Side-chain replacements in a minibinder for a DUF1320 protein

The site on this DUF1320 domain-containing protein from Alphaproteobacteria poses a problem of mixed chemistry. Its largely helical surface places hydrophobic side chains among acids, bases and histidines, so a binder must cover the greasy parts while accommodating the charges beside them. The starting design, a 94-residue minibinder, meets it mainly with β-strands and their loops. Every structure and binding outcome here comes from prediction, with nothing measured.

Target sequence: MDQTEAPFADILAFSDGLFTRDDAALADFGEAEALALLDSGEAILEAWLEAHDQVPTDKKVEGFRLLALHKQAARGNPSFNACRETCRELVYHYNLIVLEPSDVDRGQRIRLAAMVLKHLALFVGGKLEESGLGDFCCSSRPIRQTELLDPHQNV

Starting binder: NDENEFEIEVNGRKYVVFLKMFAKSPSGYAFFFFVNYEDDLDGLFVVMFFLDKDFKAKRLSVRVSKGRVYEISEDSIEKIVERIIEFARERLSR

Structure prediction before any mutation:
Amino acid sequence: MDQTEAPFADILAFSDGLFTRDDAALADFGEAEALALLDSGEAILEAWLEAHDQVPTDKKVEGFRLLALHKQAARGNPSFNACRETCRELVYHYNLIVLEPSDVDRGQRIRLAAMVLKHLALFVGGKLEESGLGDFCCSSRPIRQTELLDPHQNV
Amino acid sequence: NDENEFEIEVNGRKYVVFLKMFAKSPSGYAFFFFVNYEDDLDGLFVVMFFLDKDFKAKRLSVRVSKGRVYEISEDSIEKIVERIIEFARERLSR
């Protein structure tokens, strides 16, 4: 498969698999699968830290290792302060998924979480393939350079 | 031209809205937006939702960045979100 060299190919496949399931297929989505969303986000940030010669922390911020890993990356050299809100959004949806198991729209919450994870994978993967750091911010820069990896063109 | 972003002024403050991603799902199109003050690199709030086949927004999720809730009123958020949903509808109409 041509994607074996793409950054985070397994995570992209996982997020796409969740995103394309209908609500009936998501009825069995349990806490273990919800943890896989967080674990995948952590793996993305671990890859960033390791690519920049850092040892990923085991600490937690607000109960989440994902947030501690992003905090570590934001303080690093070079600093990686992008995707803070993406990481917090993933935690937000994870919490809603596990705390509201009877939500009639739970399948859509899961799909939104999968989309957040996919965005994190594409953004960090793109940054790892580029020699430059940091000027593509999730929140403040045109995303034209990443459109080849962005699924918004599938309409 | 900015198929993925737009500017808006609400209650005397200027914002930039960024479409970070959208994708089709079995239940409709999912949209993922960030909102910043103009020229601010730090995110102010996040908006996510689906548009169903009737172009109704479903599962609307609005999250203001930690520590910034007091910087923006609910009225301003509501007006920005209304424009975001219109933008998303226009995007699907192309």

Each mutant is made from, and compared with, the baseline, meaning the best design so far. Replacements are always in the binder.

1. Leu19Phe alters a strand residue with no steady target contact, and Ser27Ala alters a loop residue that hydrogen-bonds to target Arg111. The pair is strongly disfavored by the calculation. No reliable binding pose emerges. Losing the serine hydroxyl is a plausible cause, but the larger residue at 19 could also contribute.

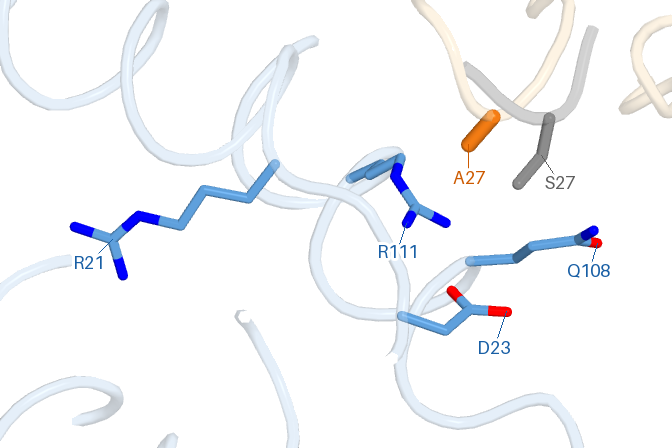
Ser27Ala on the baseline pose near target Asp23, Gln108 and Arg111, with the old side chain gray, the new one orange and target residues blue. Only one of the repeated predictions is pictured each time, with dashes for its possible hydrogen bonds; a bond that most other predictions lack is treated as absent in the text.

2. Ser27Gln, on its own, puts a longer polar side chain in place of the serine bonded to target Arg111. It is predicted to diminish binding sharply, and the placement of the binder becomes uncertain. Glutamine can also form hydrogen bonds, so the loop may need a polar group held close to the backbone.

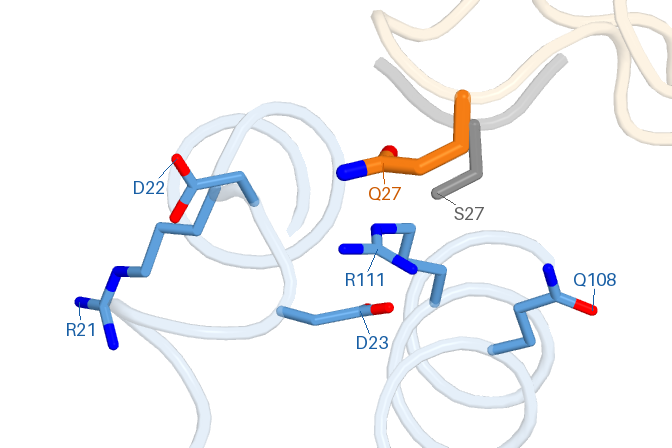
Ser27Gln overlaid on the baseline pose, with target Asp23, Gln108 and Arg111.

3. Phe50Met changes a strand residue that rests against target Gln108, Arg111 and Leu112. The calculation disfavors it heavily and finds no convincing complex. Methionine is hydrophobic too, but its flexible chain probably cannot reproduce the broad, rigid face of the ring.

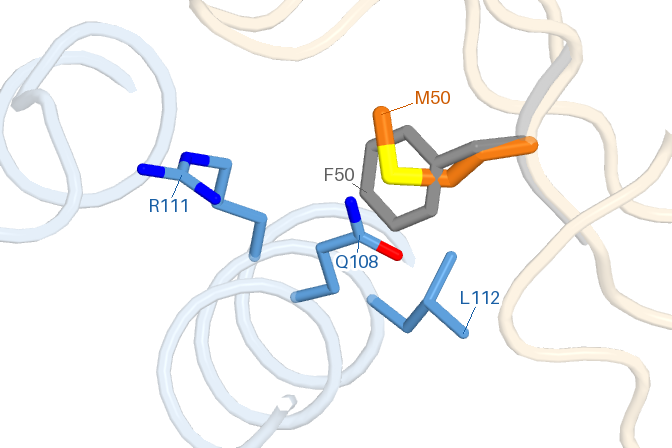
Phe50Met overlaid on the baseline pose, with target Gln108, Arg111 and Leu112.

4. Phe49Arg puts a charge on the same strand, at a residue with no lasting target contact. Predicted binding falls steeply, with no dependable pose. Interface contacts do not explain this. Since neighboring strand residues point opposite ways, Phe49 may support the binder's own core.

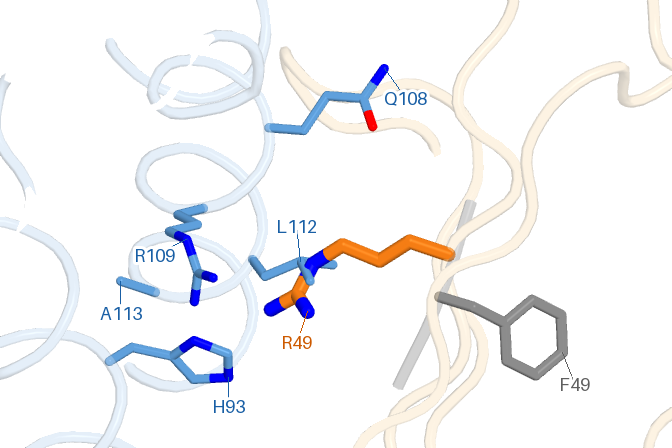
Phe49Arg overlaid on the baseline pose, near target His93, Arg109 and Leu112.

5. Phe22Leu shrinks a strand residue that only grazes target Met115. This mutant is strongly disfavored by the calculation, which cannot place it with confidence. So slight a contact hardly accounts for the loss, and the ring may instead help hold the binder's shape.

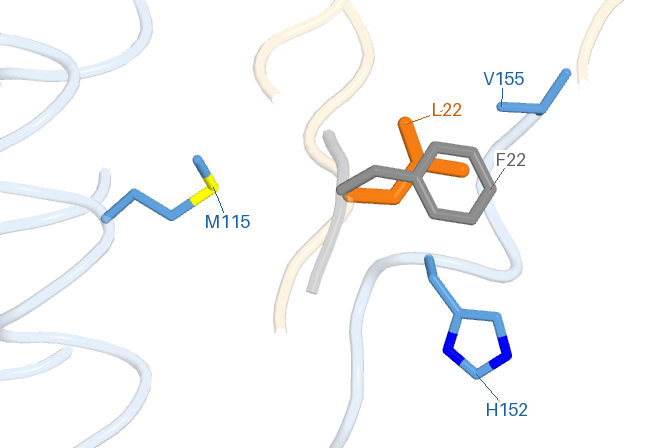
Phe22Leu overlaid on the baseline pose, near target Met115, His152 and Val155.

6. Asn4Gln changes a loop residue without steady target contacts. Arg59Asn replaces a loop arginine that forms salt bridges to target Asp103 and Asp105 and lies against Gln108 and the like-charged Arg109. Together they are predicted to diminish binding greatly. Gln4 still makes no steady contact, Asn59 touches only Gln108, and binder Lys66 loses its packing against target Glu62. Asparagine seems to offer too little in exchange for the arginine's contacts, though its effect is not isolated.

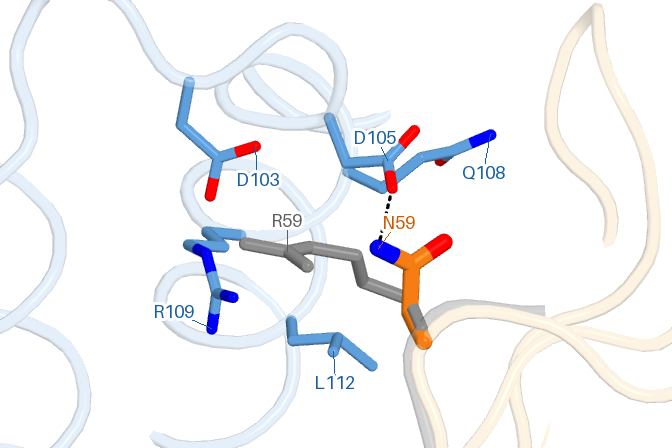
Arg59Asn with target Asp103, Asp105, Gln108, Arg109 and Leu112.

7. Asp40Glu lengthens a loop residue that has no regular target partner, while Arg63Ile replaces a well-connected strand residue. Arg63 forms salt bridges with target Glu85 and Glu89, hydrogen-bonds to the Glu85 backbone, and leans on Arg88 and Tyr92. The calculation disfavors the pair by a wide margin and yields no trustworthy pose. Isoleucine can supply none of those polar bonds, making it the likelier cause.

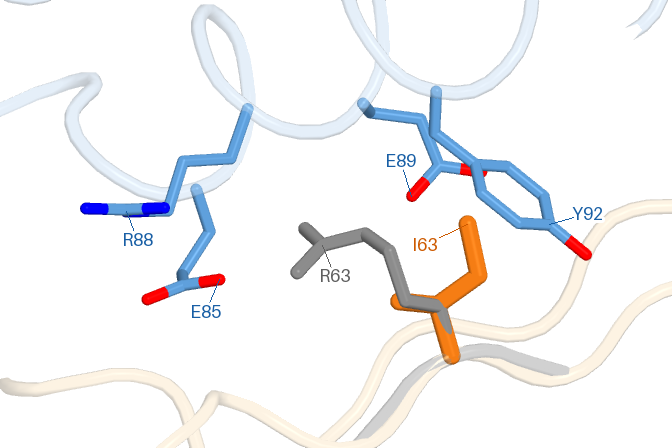
Arg63Ile overlaid on the baseline pose, with target Glu85, Arg88, Glu89 and Tyr92.

8. Arg63His, alone, replaces the same arginine between target Glu85 and Glu89. It is predicted to diminish binding severely, leaving the complex poorly defined. Histidine is shorter and mostly neutral, so it probably cannot bridge the two carboxylates.

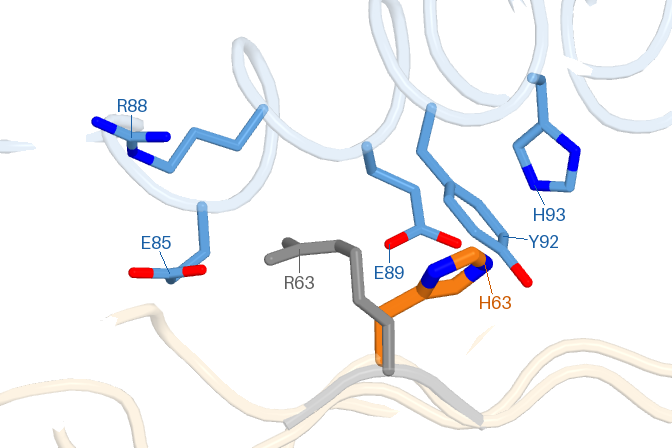
Arg63His overlaid on the baseline pose, with target Glu85, Arg88, Glu89 and Tyr92.

9. Ala23Met extends a strand residue whose methyl group touches target Phe19. The replacement is favored by the calculation and enters the baseline. Met23 keeps Phe19 and also reaches target Met115 and Lys118. The pose shifts, with binder Phe18 leaving target Ser140 and Arg141, and binder Phe50 leaving target Arg111. Fuller coverage of the hydrophobic patch, including the aliphatic stem of the lysine, apparently outweighs these losses.

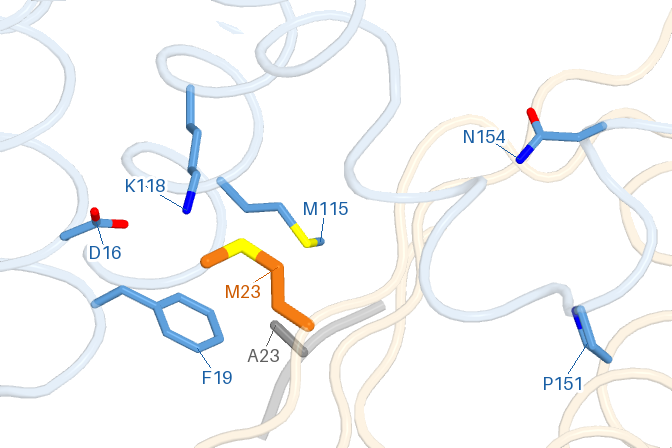
Ala23Met with target Phe19, Met115 and Lys118.

10. Met23Phe and Ala30Met enlarge two strand residues that both contact target Phe19 and Met115, with Met23 also touching Lys118. The combination is predicted to diminish binding drastically. No credible pose remains. Two bulkier side chains may overcrowd one patch, although either could be responsible alone.

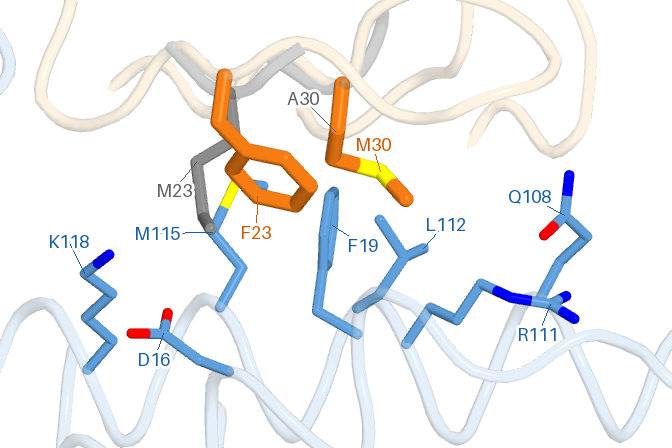
Met23Phe and Ala30Met overlaid on the baseline pose, with target Phe19, Met115 and Lys118.

11. Met23Val puts a short, branched side chain where methionine spans target Phe19, Met115 and Lys118. The calculation strongly disfavors it and settles on no clear pose. Valine lacks methionine's reach, but the still smaller alanine did support a complex, so branching next to the backbone may also fit poorly.

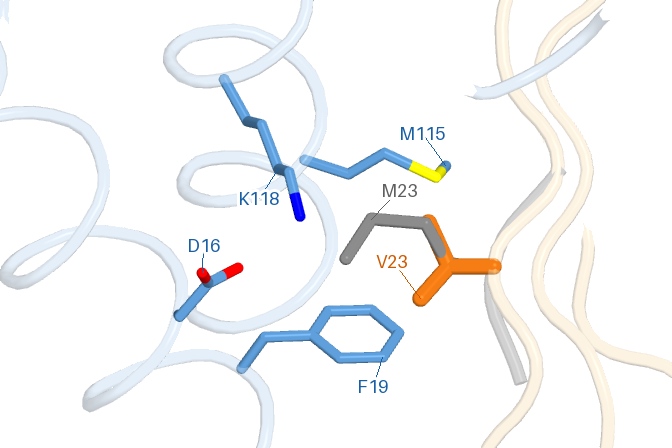
Met23Val overlaid on the baseline pose, with target Phe19, Met115 and Lys118.

12. Met48Ser swaps a small hydroxyl group for a strand methionine lying against target Glu89, His93, Leu112 and Val116. It is predicted to boost binding, and the baseline now carries Met23 and Ser48. The serine hydrogen-bonds to Glu89 and His93. As the pose adjusts, binder Phe32 gains target Thr86 and Glu89, and binder Ser25 gains target Arg111. Binder Val46, Phe50 and Lys66 lose packing against target Glu89, Leu112 and Glu62, respectively. The likely lesson is that covered polar groups benefit from a hydrogen-bond partner, and the smaller residue may also let the sheet settle differently.

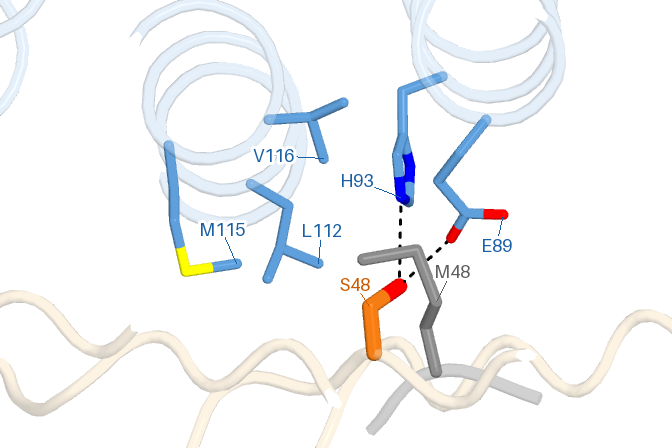
Met48Ser with target Glu89, His93, Leu112 and Val116.

13. Glu7Leu changes a strand residue with no persistent target contact, and Arg63Met removes the charge paired with target Glu85 and Glu89. This mutant is heavily disfavored by the calculation, and its docking is unresolved. Methionine retains much of arginine's length, which suggests that packing alone is insufficient at 63, though Leu7 may share the blame.

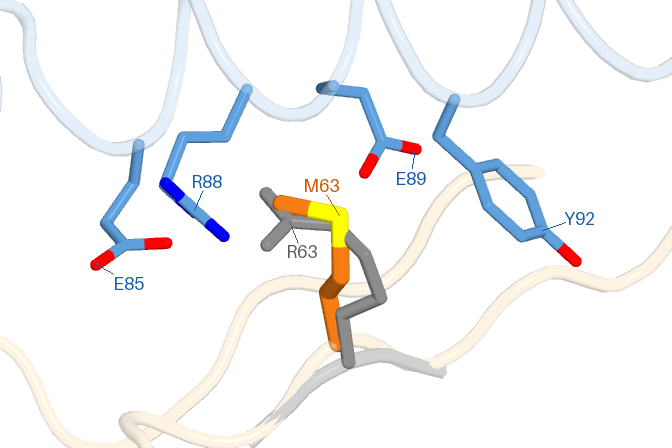
Arg63Met overlaid on the baseline pose, with target Glu85, Arg88, Glu89 and Tyr92.

14. Met23Val returns, now alongside Ser48, replacing the methionine that contacts target Phe19, Met115 and Lys118. It is predicted to diminish binding sharply, again without a reliable pose. The preference for a long, unbranched chain over valine thus appears to hold with either residue at 48.

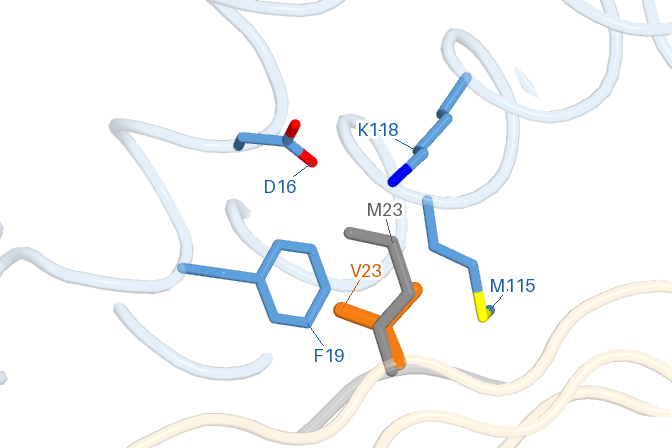
Met23Val overlaid on the Ser48 baseline pose, with target Phe19, Met115 and Lys118.

15. Arg63Gln offers a neutral amide in place of the arginine that pairs with target Glu85 and Glu89 and rests on Arg88 and Tyr92. The calculation disfavors it strongly, producing no well-defined complex. Hydrogen-bonding ability alone seems inadequate. All four substitutes at 63 lack arginine's combination of reach and positive charge.

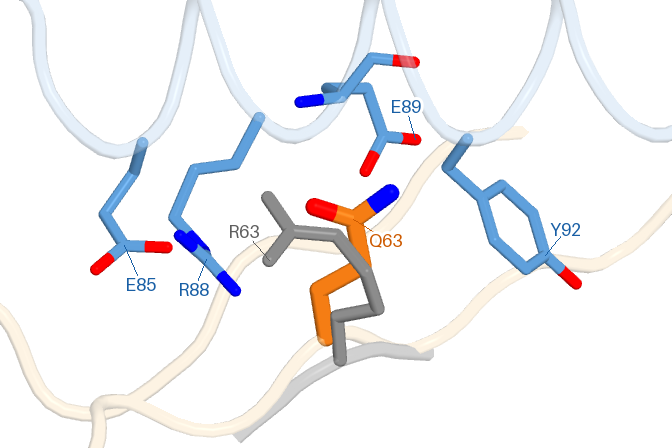
Arg63Gln overlaid on the baseline pose, with target Glu85, Arg88, Glu89 and Tyr92.

16. Arg59Trp places a large aromatic group where arginine forms salt bridges with target Asp103 and Asp105 and lies against Arg109. A large drop in binding is predicted, and no pose is convincing. The rigid indole may be too bulky to make useful contacts in return for the lost salt bridges.

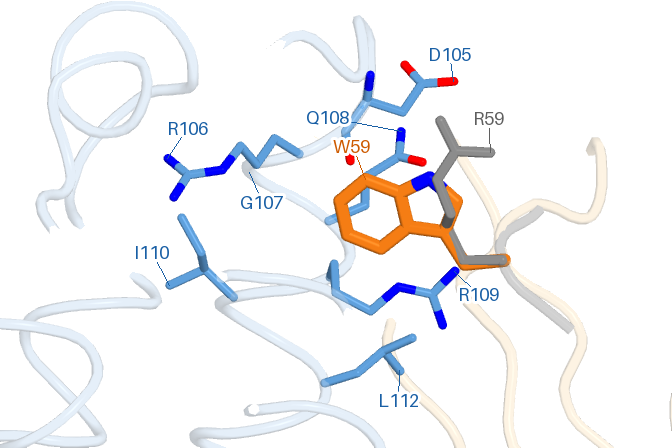
Arg59Trp overlaid on the baseline pose, with target Asp105, Gln108, Arg109 and Leu112.

17. Arg59Leu replaces that same arginine, next to target Asp103, Asp105 and Arg109. Ser61Thr adds a methyl group to a strand residue that hydrogen-bonds to target Glu89 and touches Tyr92. The pair is favored by the calculation and becomes the baseline. Leu59 nestles against target Asp105, Gln108, Arg109 and Leu112, while Thr61 gives up the Glu89 bond and contacts Tyr92 and His93. Binder Ser27 also gains a hydrogen bond to target Gln108. The salt bridges at 59 are therefore dispensable here. Leucine may fit better than asparagine or tryptophan while relieving repulsion from Arg109, but the credit cannot be divided between the two replacements.

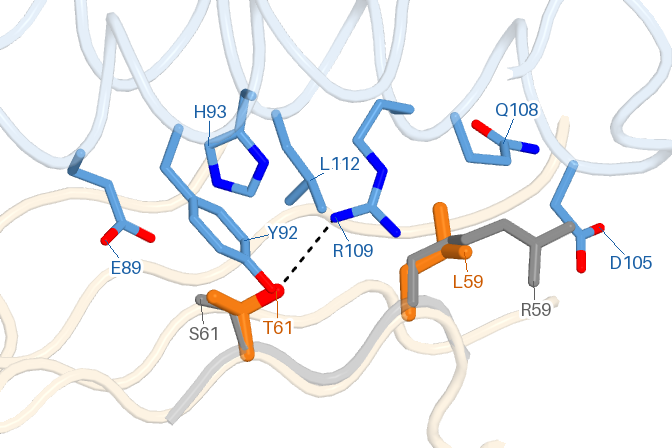
Arg59Leu and Ser61Thr with target Tyr92, His93, Asp105, Gln108, Arg109 and Leu112.

The best design overall is mutant 17, carrying Ala23Met, Met48Ser, Arg59Leu and Ser61Thr. It has a confidently modelled interface and is strongly favored over the start.

Final binder: NDENEFEIEVNGRKYVVFLKMFMKSPSGYAFFFFVNYEDDLDGLFVVSFFLDKDFKAKLLTVRVSKGRVYEISEDSIEKIVERIIEFARERLSR

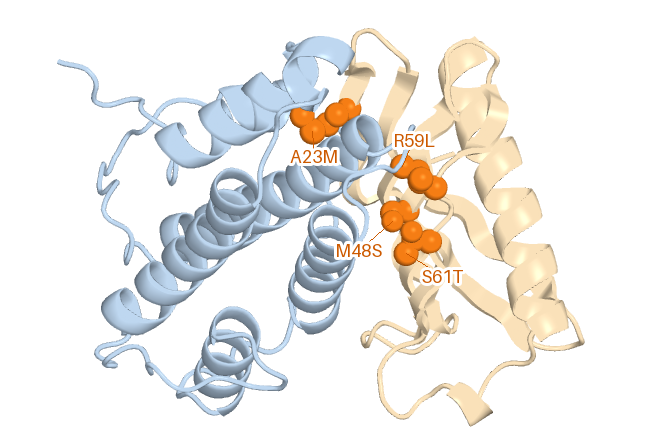
The whole final complex, with the target pale blue, the binder pale orange and side chains that differ from the start as orange spheres.

The predictions favor a binder that matches this surface patch by patch. Over target Phe19, Met115 and Lys118, they favor a flexible, unbranched methionine at binder position 23. Binder Met21, Ala30 and Phe32 complete the hydrophobic cover, which extends to target Val116 and His119. Target Glu85 and Glu89 call for arginine at binder 63, while target Glu89 and His93 suit a small hydroxyl side chain at 48. Near target Gln108 and Arg111, the preferred binder residues are serine at 27 and phenylalanine at 50. Leucine at 59 with threonine at 61 suits the surface formed by target Tyr92, His93, Arg109 and Leu112.

The calculation argues against neutral residues at binder 63, valine at 23, enlarging 23 and 30 together, glutamine at 27, methionine at 50, and tryptophan or probably asparagine at 59. It also favors keeping binder Phe22 and Phe49, which have little or no target contact but may support the fold that presents the interface.